The target was a lipocalin-like domain-containing protein from Chitinophaga. The site of interest lay across several of its β-strands and two adjoining loops, and the binder was a nanobody, a single antibody domain with three variable loops, CDR1 to CDR3. All structures and binding effects here came from computation, and none is an experimental finding.

Target sequence: MRTLILLFAAALMGACSSRSDNNAPGSVPAGTWRVTHFSERGSDETGDFSGYVFTFAANGSATAVKATTSKTGSWSMSSNNTRFNIDFGAKTDANKPLGELTDDWVIISITNNEIKLTDDNTSSAEFLTFGKN

Starting nanobody: QVQLQESGGGLVQPGGSLRLSCAASGRIDSDSVASWFRQAPGKEREFVAVAPLGIDKTFYADSVQGRFTVSRDDAKNTVYLQMNSLKPEDTAVYYCAIENISSSVPSEIYWGQGTQVTVSS

Here is the predicted structure of the unmutated complex.
């Protein structure tokens, strides 16, 4: 029947099906993004990213722009949609704050308006959220 | 606003167990992250465990892996740290912290006042 073209928003667990999950492998919703949360081992460092605007282009390019300064890096998503990889260069004092975002992040969730990530290293307590502008 | 109250600390012999509780007065939800930290005298505060409440995964410091376990009781708005096989080097003030990682909530970490754990014979 024609209904099957689905249309529902809630993700369901395996025994219960709903259906169509709109997250396709390798995609990030279009638009610009800002860091709304960044913490590391109980220290809130979100303010270090104030004023930065981020994009994640389909070709794997990532950009971070603050005022007249910009930096280009890369991003990718694992084929099973469990990782969101970001590379803005090495994690060094000279490359802060953007180098702090370089990691193979574990995806908590990605929606049209929010990208929530965590680090899977043991002993790590890092959390990173982008909100859409 | 979230207010946190730790409890369950005390004096215990090496090899013993304690369960710490962290009761929250505000709402905690699947966008919350619960964490435990500790600070021994003369040392900096260090990470013990972290549990993002929206996923079924908890991360532990190497020094406590296999001995400590985080759990929670959503009905009581409470997070627990079960500490087994305690060692003298586990002696510290233990703190819980709650942060919300949703993009729709201002970034902020709430801290409890701490509870003393002493492991001594």
């Amino acid at each position: 029947m024609r209904t099957l073209i689905l249309l529902f928003a809630a993700a369901l667990m395996g025994a219960c099906s709903s259906r169509s999950d709109n997250n396709a492998p390798g995609s990030v919703p279009a638009g610009t993004w800002r860091v709304t949360h960044f913490s590391e081992r109980g220290s809130d460092e979100t303010g270090d990213f104030s004023g930065y605007v981020f994009t994640f282009a389909a070709n794997g390019s990532a950009t971070a722009v603050k005022a007249t300064t910009s930096k280009t890096g890369s991003w990718s998503m694992s084929s099973n949609n469990t990782r969101f990889n970001i590379d803005f260069g090495a994690k060094t004092d000279a490359n802060k704050p953007l180098g702090e975002l370089t990691d193979d992040w574990v995806i908590i969730s990605i929606t049209n308006n929010e990208i929530k990530l965590t680090d899977d290293n043991t002993s790590s307590a890092e959390f990173l959220t982008f909100g859409k502008n | 606003q979230v207010q946190l109250q730790e409890s369950g600390g005390g004096l215990v012999q090496p090899g013993g167990s304690l369960r710490l509780s962290c009761a929250a007065s505000g709402r905690i939800d699947s966008d919350s992250v619960a964490s435990w930290f500790r600070q021994a005298p003369g040392k900096e505060r260090e990470f013990v465990a972290v549990a993002p409440l929206g996923i079924d995964k908890t991360f532990y410091a190497d020094s406590v892996q296999g001995r400590f376990t985080v759990s929670r009781d959503d009905a009581k708005n409470t997070v627990y740290l079960q500490m087994n096989s305690l060692k003298p080097e586990d002696t510290a003030v233990y703190y819980c912290a709650i942060e919300n990682i949703s993009s729709s909530v201002p970034s902020e970490i709430y801290w409890g006042q701490g509870t003393q754990v002493t492991v001594s014979s």

Numbering ran sequentially along each chain, without an antibody scheme. Each round made its replacements in the nanobody, starting from the best design so far, the incumbent.

The first round tried Ser103→Arg in CDR3. The serine lay against the target's Thr36 and Glu114, hydrogen-bonding to Glu114 through both backbone and side chain. Here was the deal with this variant: it was predicted to bind far worse. No reliable complex emerged. Arginine could in principle pair with glutamate, but its bulk probably did not fit so close to the strands.

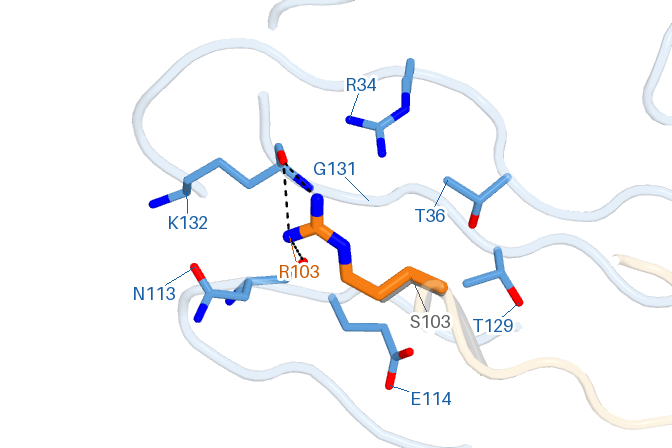
Ser103→Arg near the target's Thr36 and Glu114, with the old side chain gray, the new one orange and target residues blue. The close-ups each come from a single predicted structure, whose polar contacts are dashed; the discussion ignores those that don't recur across predictions.

The next round combined Ile101→Ser, Ser103→Asn and Ser107→Arg in CDR3. Ile101 rested on the target's His37, Lys116 and Phe127, Ser103 held its Glu114, and Ser107 hydrogen-bonded to its His37, Asp44 and Thr46. The predicted grip loosened sharply, leaving no dependable pose. Lost hydrophobic packing and crowding at either serine were all plausible causes.

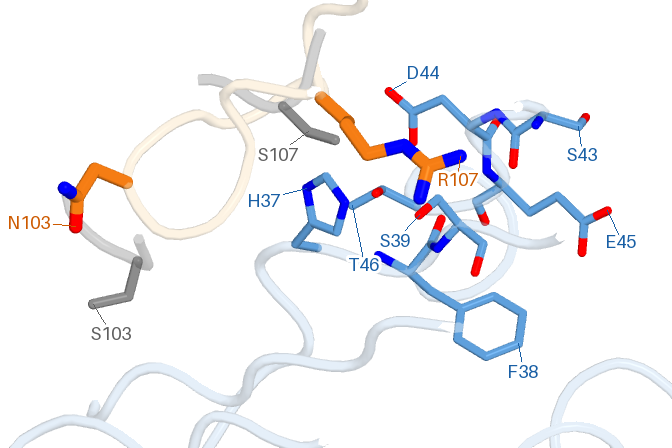
Ser107→Arg and Ser103→Asn, overlaid on the incumbent's pose, with the target's His37, Asp44 and Thr46.

Asn100→Gly, Ser104→Gly and Glu108→Gly followed, also in CDR3. The backbone of Asn100 bonded to the target's His37, while the other two only grazed its Glu114 and Asp44, respectively. What the trio produced was much weaker predicted binding. The model could not place the nanobody with confidence, perhaps because three glycines made the loop too flexible.

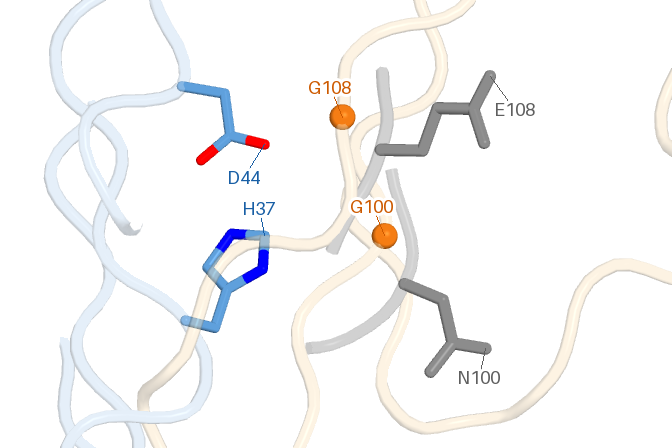
Asn100→Gly and Glu108→Gly, overlaid on the incumbent's pose, with the target's His37 and Asp44.

Another round joined Val50→Pro in CDR2 with Ser102→Pro and Ser103→Pro. Val50 sat on the target's Ala125 and Phe127, Ser102 brushed its Glu114 and Thr129, and Ser103 bonded to its Glu114. This variant was predicted to bind far worse and had no trustworthy pose. Proline restricts the backbone and lacks an amide hydrogen, so any of the three could have disturbed the fold or its hydrogen bonds.

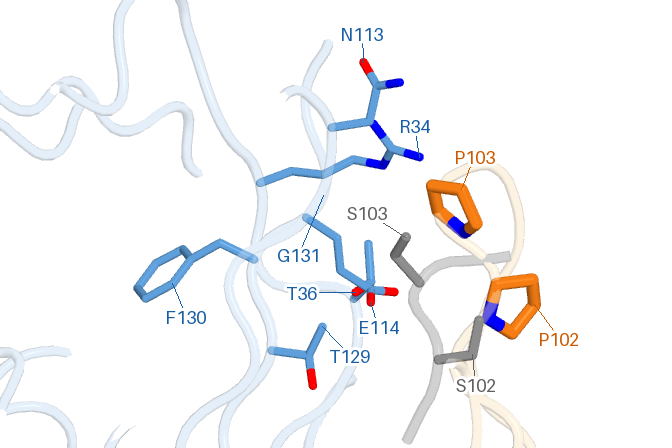
Ser103→Pro and Ser102→Pro near the target's Thr36, Glu114 and Thr129.

Asp31→Tyr in CDR1 was then paired with Ser103→Arg. The aspartate formed a salt bridge with the target's Lys116, and the serine met its Thr36 and Glu114. The modelled grip slackened greatly, with no credible complex. Since the arginine alone had done as much, little could be learned about the tyrosine.

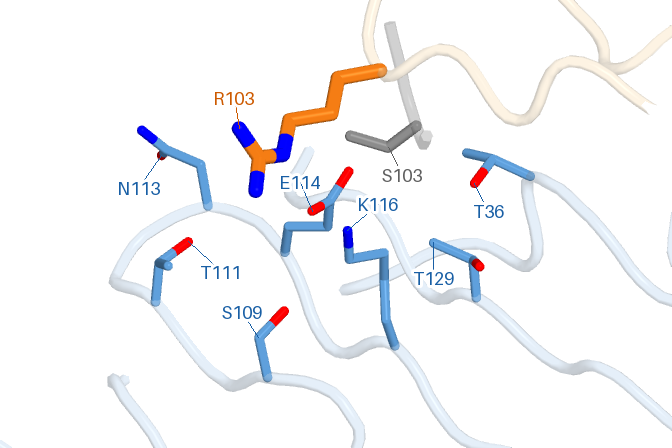
Ser103→Arg, overlaid on the incumbent's pose, near the target's Thr36, Glu114 and Lys116.

Next came Asp31→Leu, Phe59→Ala in CDR2 and Glu108→Asp. Asp31 paired with the target's Lys116, Phe59 leaned on its Asp120, and Glu108 skimmed its Asp44. The set produced much weaker computed binding and an uncertain placement. Removing both a polar partner for the lysine and an aromatic surface may have been too costly.

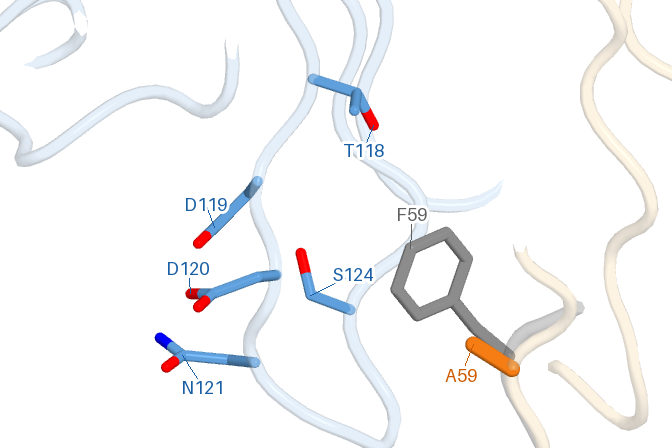
Phe59→Ala, overlaid on the incumbent's pose, near the target's Thr118, Asp120 and Asn121.

Ile109→Lys changed a CDR3 residue that lay along the target's loop at Gly42, Ser43 and Asp44. The verdict on this variant was that it was expected to bind better, and it became the incumbent. The lysine hydrogen-bonded to the backbone of the target's Gly42. The nanobody's Phe47 traded the target's Ser123 for Arg41, its Phe59 traded Asp120 for Ala125, and its Phe37 left Arg41. The gain could have come from the new bond or from this resettling.

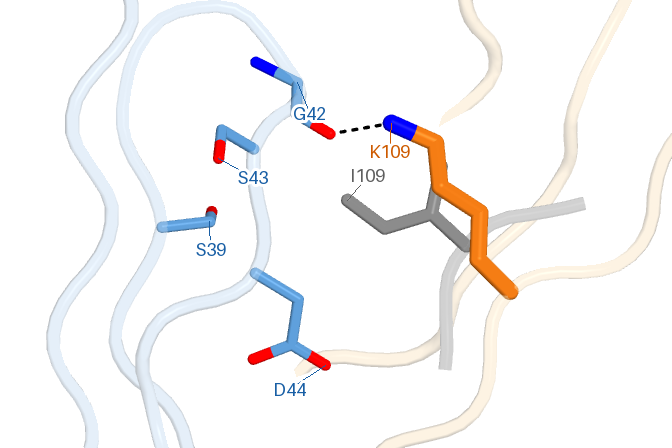
Ile109→Lys beside the target's Gly42, Ser43 and Asp44.

The following round coupled Pro52→Phe in CDR2 with Ser103→Ala. The proline touched the target's Phe127, and the serine still met its Thr36 and Glu114. The predicted grip tightened, and both replacements were carried forward. Phe52 reached the target's Ile108 as well as Phe127, while the nanobody's Ile55 lost contact with that isoleucine. Ala103 kept the packing and the backbone bond, suggesting that the serine hydroxyl was dispensable. Fuller cover of the hydrophobic patch was a likely benefit, though neither replacement was tested alone.

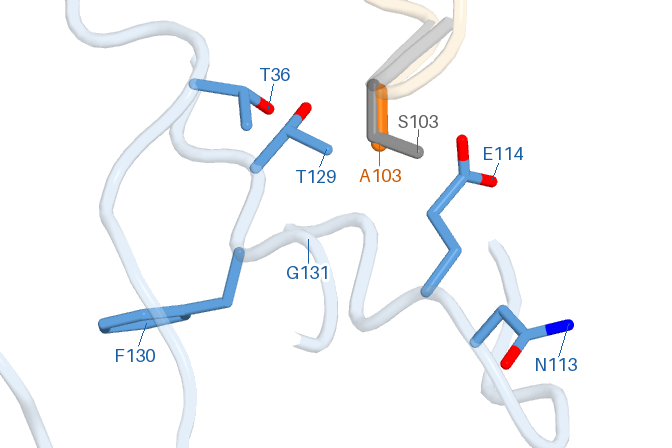
Ser103→Ala near the target's Thr36 and Glu114.

Asp31→Asn was tried by itself, at the salt bridge to the target's Lys116. What it produced was far weaker predicted binding, with no settled pose. Asparagine keeps the size of aspartate but drops the charge, which this particular incumbent may have relied on.

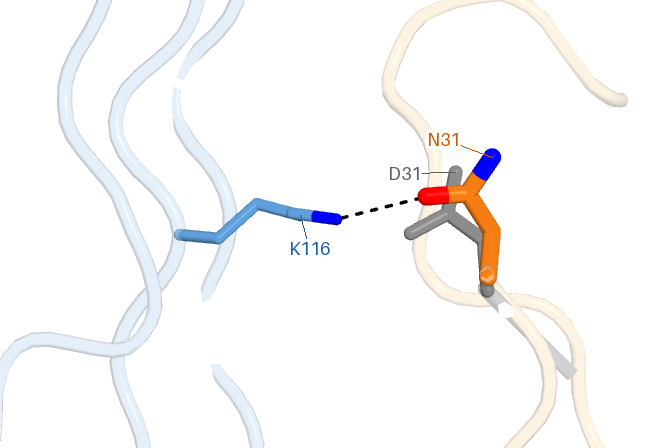
Asp31→Asn near the target's Lys116.

Glu108→Ile altered a CDR3 residue that by then had no consistent contact with the target. The variant was predicted to bind far worse, and no convincing complex formed. The contacts did not explain this.

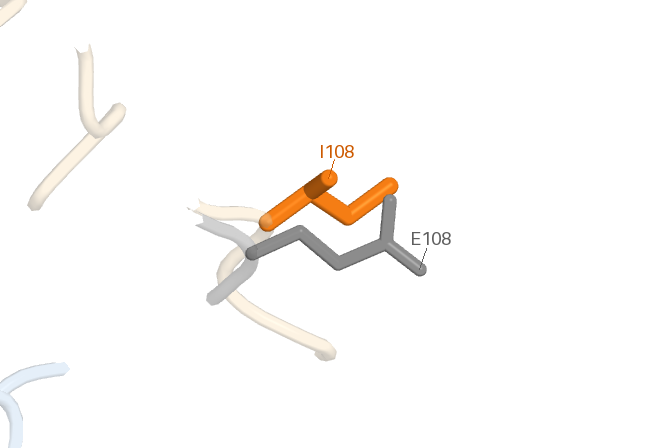
Glu108→Ile, overlaid on the incumbent's pose, with no target residue near enough to draw.

Phe52→Val exchanged the ring that covered the target's Ile108 and Phe127. The computed grip loosened. Valine reached only Phe127, and although the nanobody's Ile55 returned to the target's Ile108 and other contacts appeared, they apparently did not compensate. This isolated comparison suggested that position 52 benefited from spanning both residues.

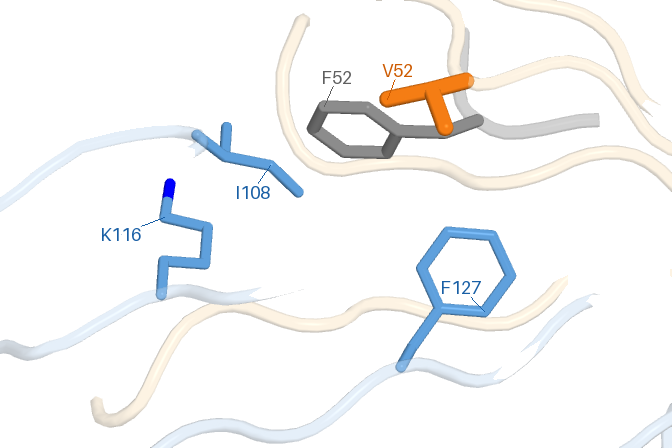
Phe52→Val near the target's Ile108 and Phe127.

Ser35→His in CDR1 came with Ile101→Ser. Ser35 scarcely met the target's Gly42, whereas Ile101 nestled among its His37, Lys116 and Phe127, with a backbone bond to its Thr129. The pair produced much weaker modelled binding and no reliable pose. Serine would probably leave that space underfilled, but the histidine might also have interfered.

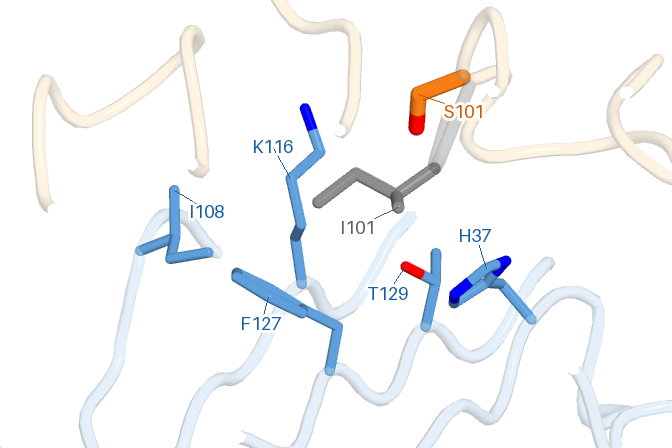
Ile101→Ser, overlaid on the incumbent's pose, among the target's His37, Lys116 and Phe127.

Lys57→Gln in CDR2 was combined with Ile101→Tyr. The lysine lightly touched the target's Asp119 and Asp120, and the isoleucine occupied the same niche beside its Phe127. This variant was expected to bind far worse, and its placement was unresolved. Tyrosine may have been too large where serine was too small, although position 101 never changed alone.

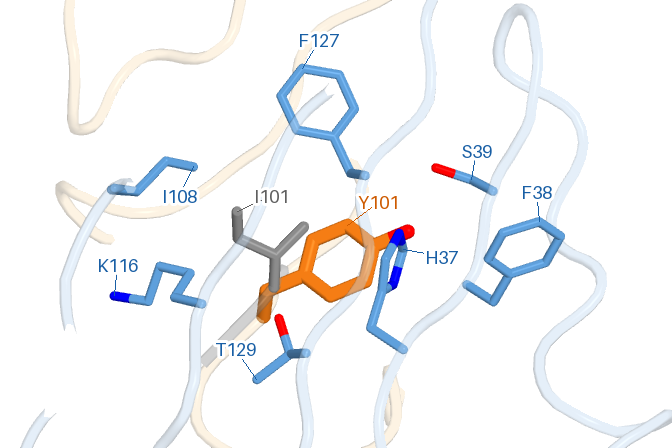
Ile101→Tyr, overlaid on the incumbent's pose, among the target's His37, Lys116 and Phe127.

Asp31→Glu lengthened the side chain that paired with the target's Lys116. The predicted grip weakened drastically, without a dependable complex. Charge alone was evidently insufficient, and the extra methylene may have misplaced the carboxylate.

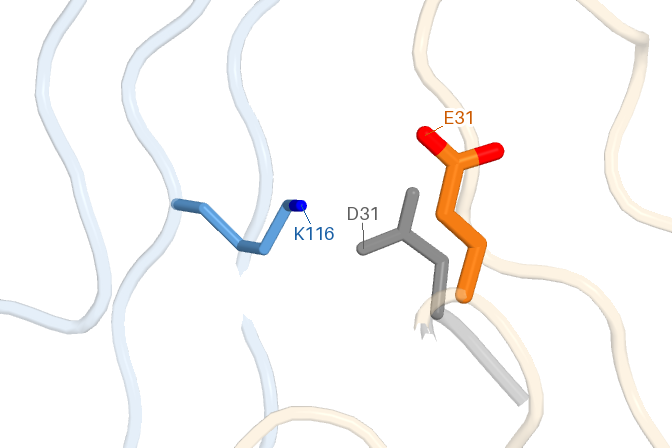
Asp31→Glu near the target's Lys116.

A further round brought together Asp31→Asn, Lys57→Leu and Lys109→Ile. Asp31 bridged to the target's Lys116, Lys57 grazed its Asp119 and Asp120, and Lys109 bonded to its Gly42. What the combination produced was tighter predicted binding, and it became the incumbent. Asn31 hydrogen-bonded to the target's Lys116, Leu57 made no lasting contact, and Ile109 again lay along the Gly42 loop.

The pose also shifted, bringing the framework's Phe37 onto the target's Arg41 and Ala125, and the framework's Arg45 into a hydrogen bond with the backbone of Arg41. Asn31 had fared badly alone and Ile109 reversed an earlier gain, so their effects apparently depended on the surrounding sequence and pose. No single replacement could take the credit.

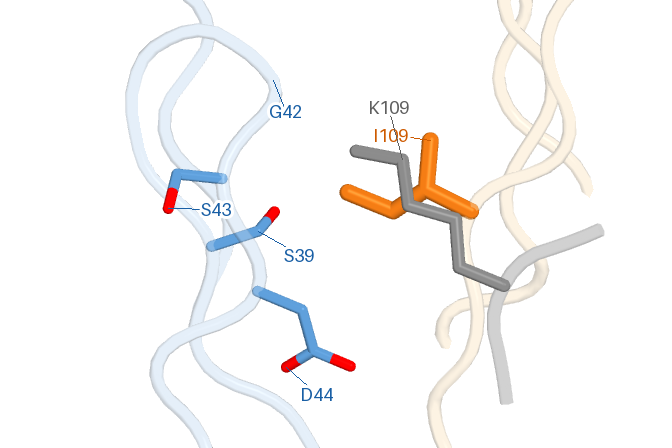
Lys109→Ile beside the target's Gly42, Ser43 and Asp44.

Ser32→Thr in CDR1, Ser107→Ala and Glu108→Ile came next. Ser32 had no regular contact, Ser107 hydrogen-bonded to the target's His37, Asp44 and Thr46, and Glu108 brushed its Asp44. The variant was predicted to bind about the same, so the incumbent stayed. Ala107 still rested on the target's His37 and Thr46, while the other two made no steady contact. The serine's hydrogen bonds thus seemed dispensable here, and isoleucine at the nanobody's position 108 was tolerated in this setting.

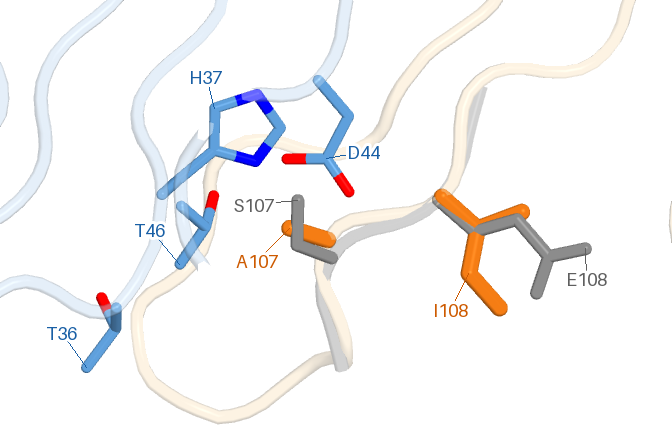
Ser107→Ala and Glu108→Ile, with the target's His37, Asp44 and Thr46.

Another set comprised Val50→Ser, Asn100→Asp and Ile109→Val. Val50 touched the target's Phe127, the backbone of Asn100 bonded to its His37, and Ile109 covered its Gly42 to Asp44. The modelled grip loosened. Asp100 kept the backbone bond, but Ser50 only skimmed the target's Ala125 and Phe127, Val109 retained just Gly42, and the nanobody's Phe37 lost that glycine. Thinner packing was a likely cause, though the added charge could have contributed.

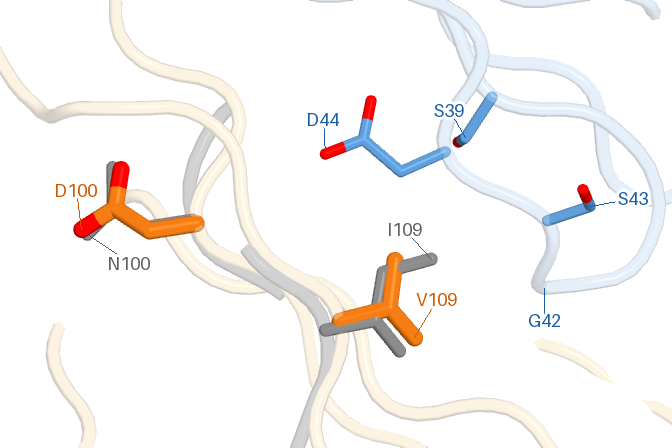
Ile109→Val and Asn100→Asp, with the target's Gly42, Ser43 and Asp44.

The best design overall carried Asp31→Asn, Pro52→Phe, Lys57→Leu and Ser103→Ala, with Ile109 restored. It was predicted to bind far better than the starting nanobody, with a confidently modelled interface.

Final nanobody: QVQLQESGGGLVQPGGSLRLSCAASGRIDSNSVASWFRQAPGKEREFVAVAFLGIDLTFYADSVQGRFTVSRDDAKNTVYLQMNSLKPEDTAVYYCAIENISASVPSEIYWGQGTQVTVSS

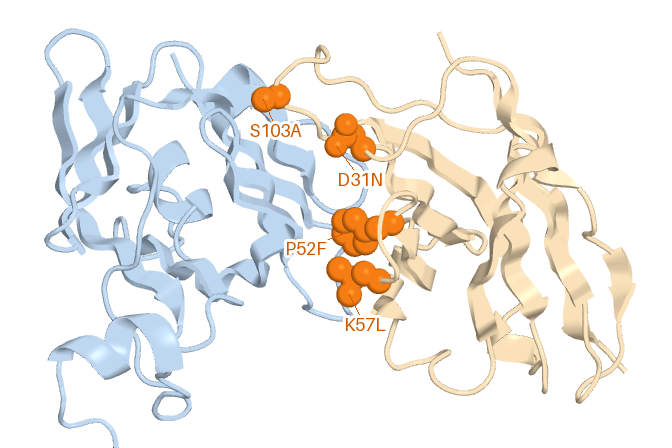
The final complex, with the target pale blue, the nanobody pale orange and side chains differing from the start as orange spheres.

The predictions favored hydrophobic cover for the target's Phe127 and Ile108, supplied by the nanobody's Val33, Val50, Phe52 and Ile101, with phenylalanine preferred to valine at 52. They favored a CDR3 lying close to the strands, with backbone bonds from positions 100, 101 and 103 to the target's His37, Thr129 and Glu114, and with Glu99 bonding to its His37 and Ser39. Small side chains, serine or alanine, suited nanobody positions 103 and 107.

The target's Lys116 was best met by a short polar residue at position 31, aspartate or asparagine depending on context. Its Gly42 loop accepted isoleucine or lysine at position 109, while the nanobody's Phe37, Arg45, Phe47, Phe59 and Trp111 supported the two target loops. The predictions argued against arginine at 103 and glutamate at 31. Less directly, they discouraged resizing Ile101, adding several glycines or prolines to CDR3, and assuming that a replacement would behave alike in every incumbent.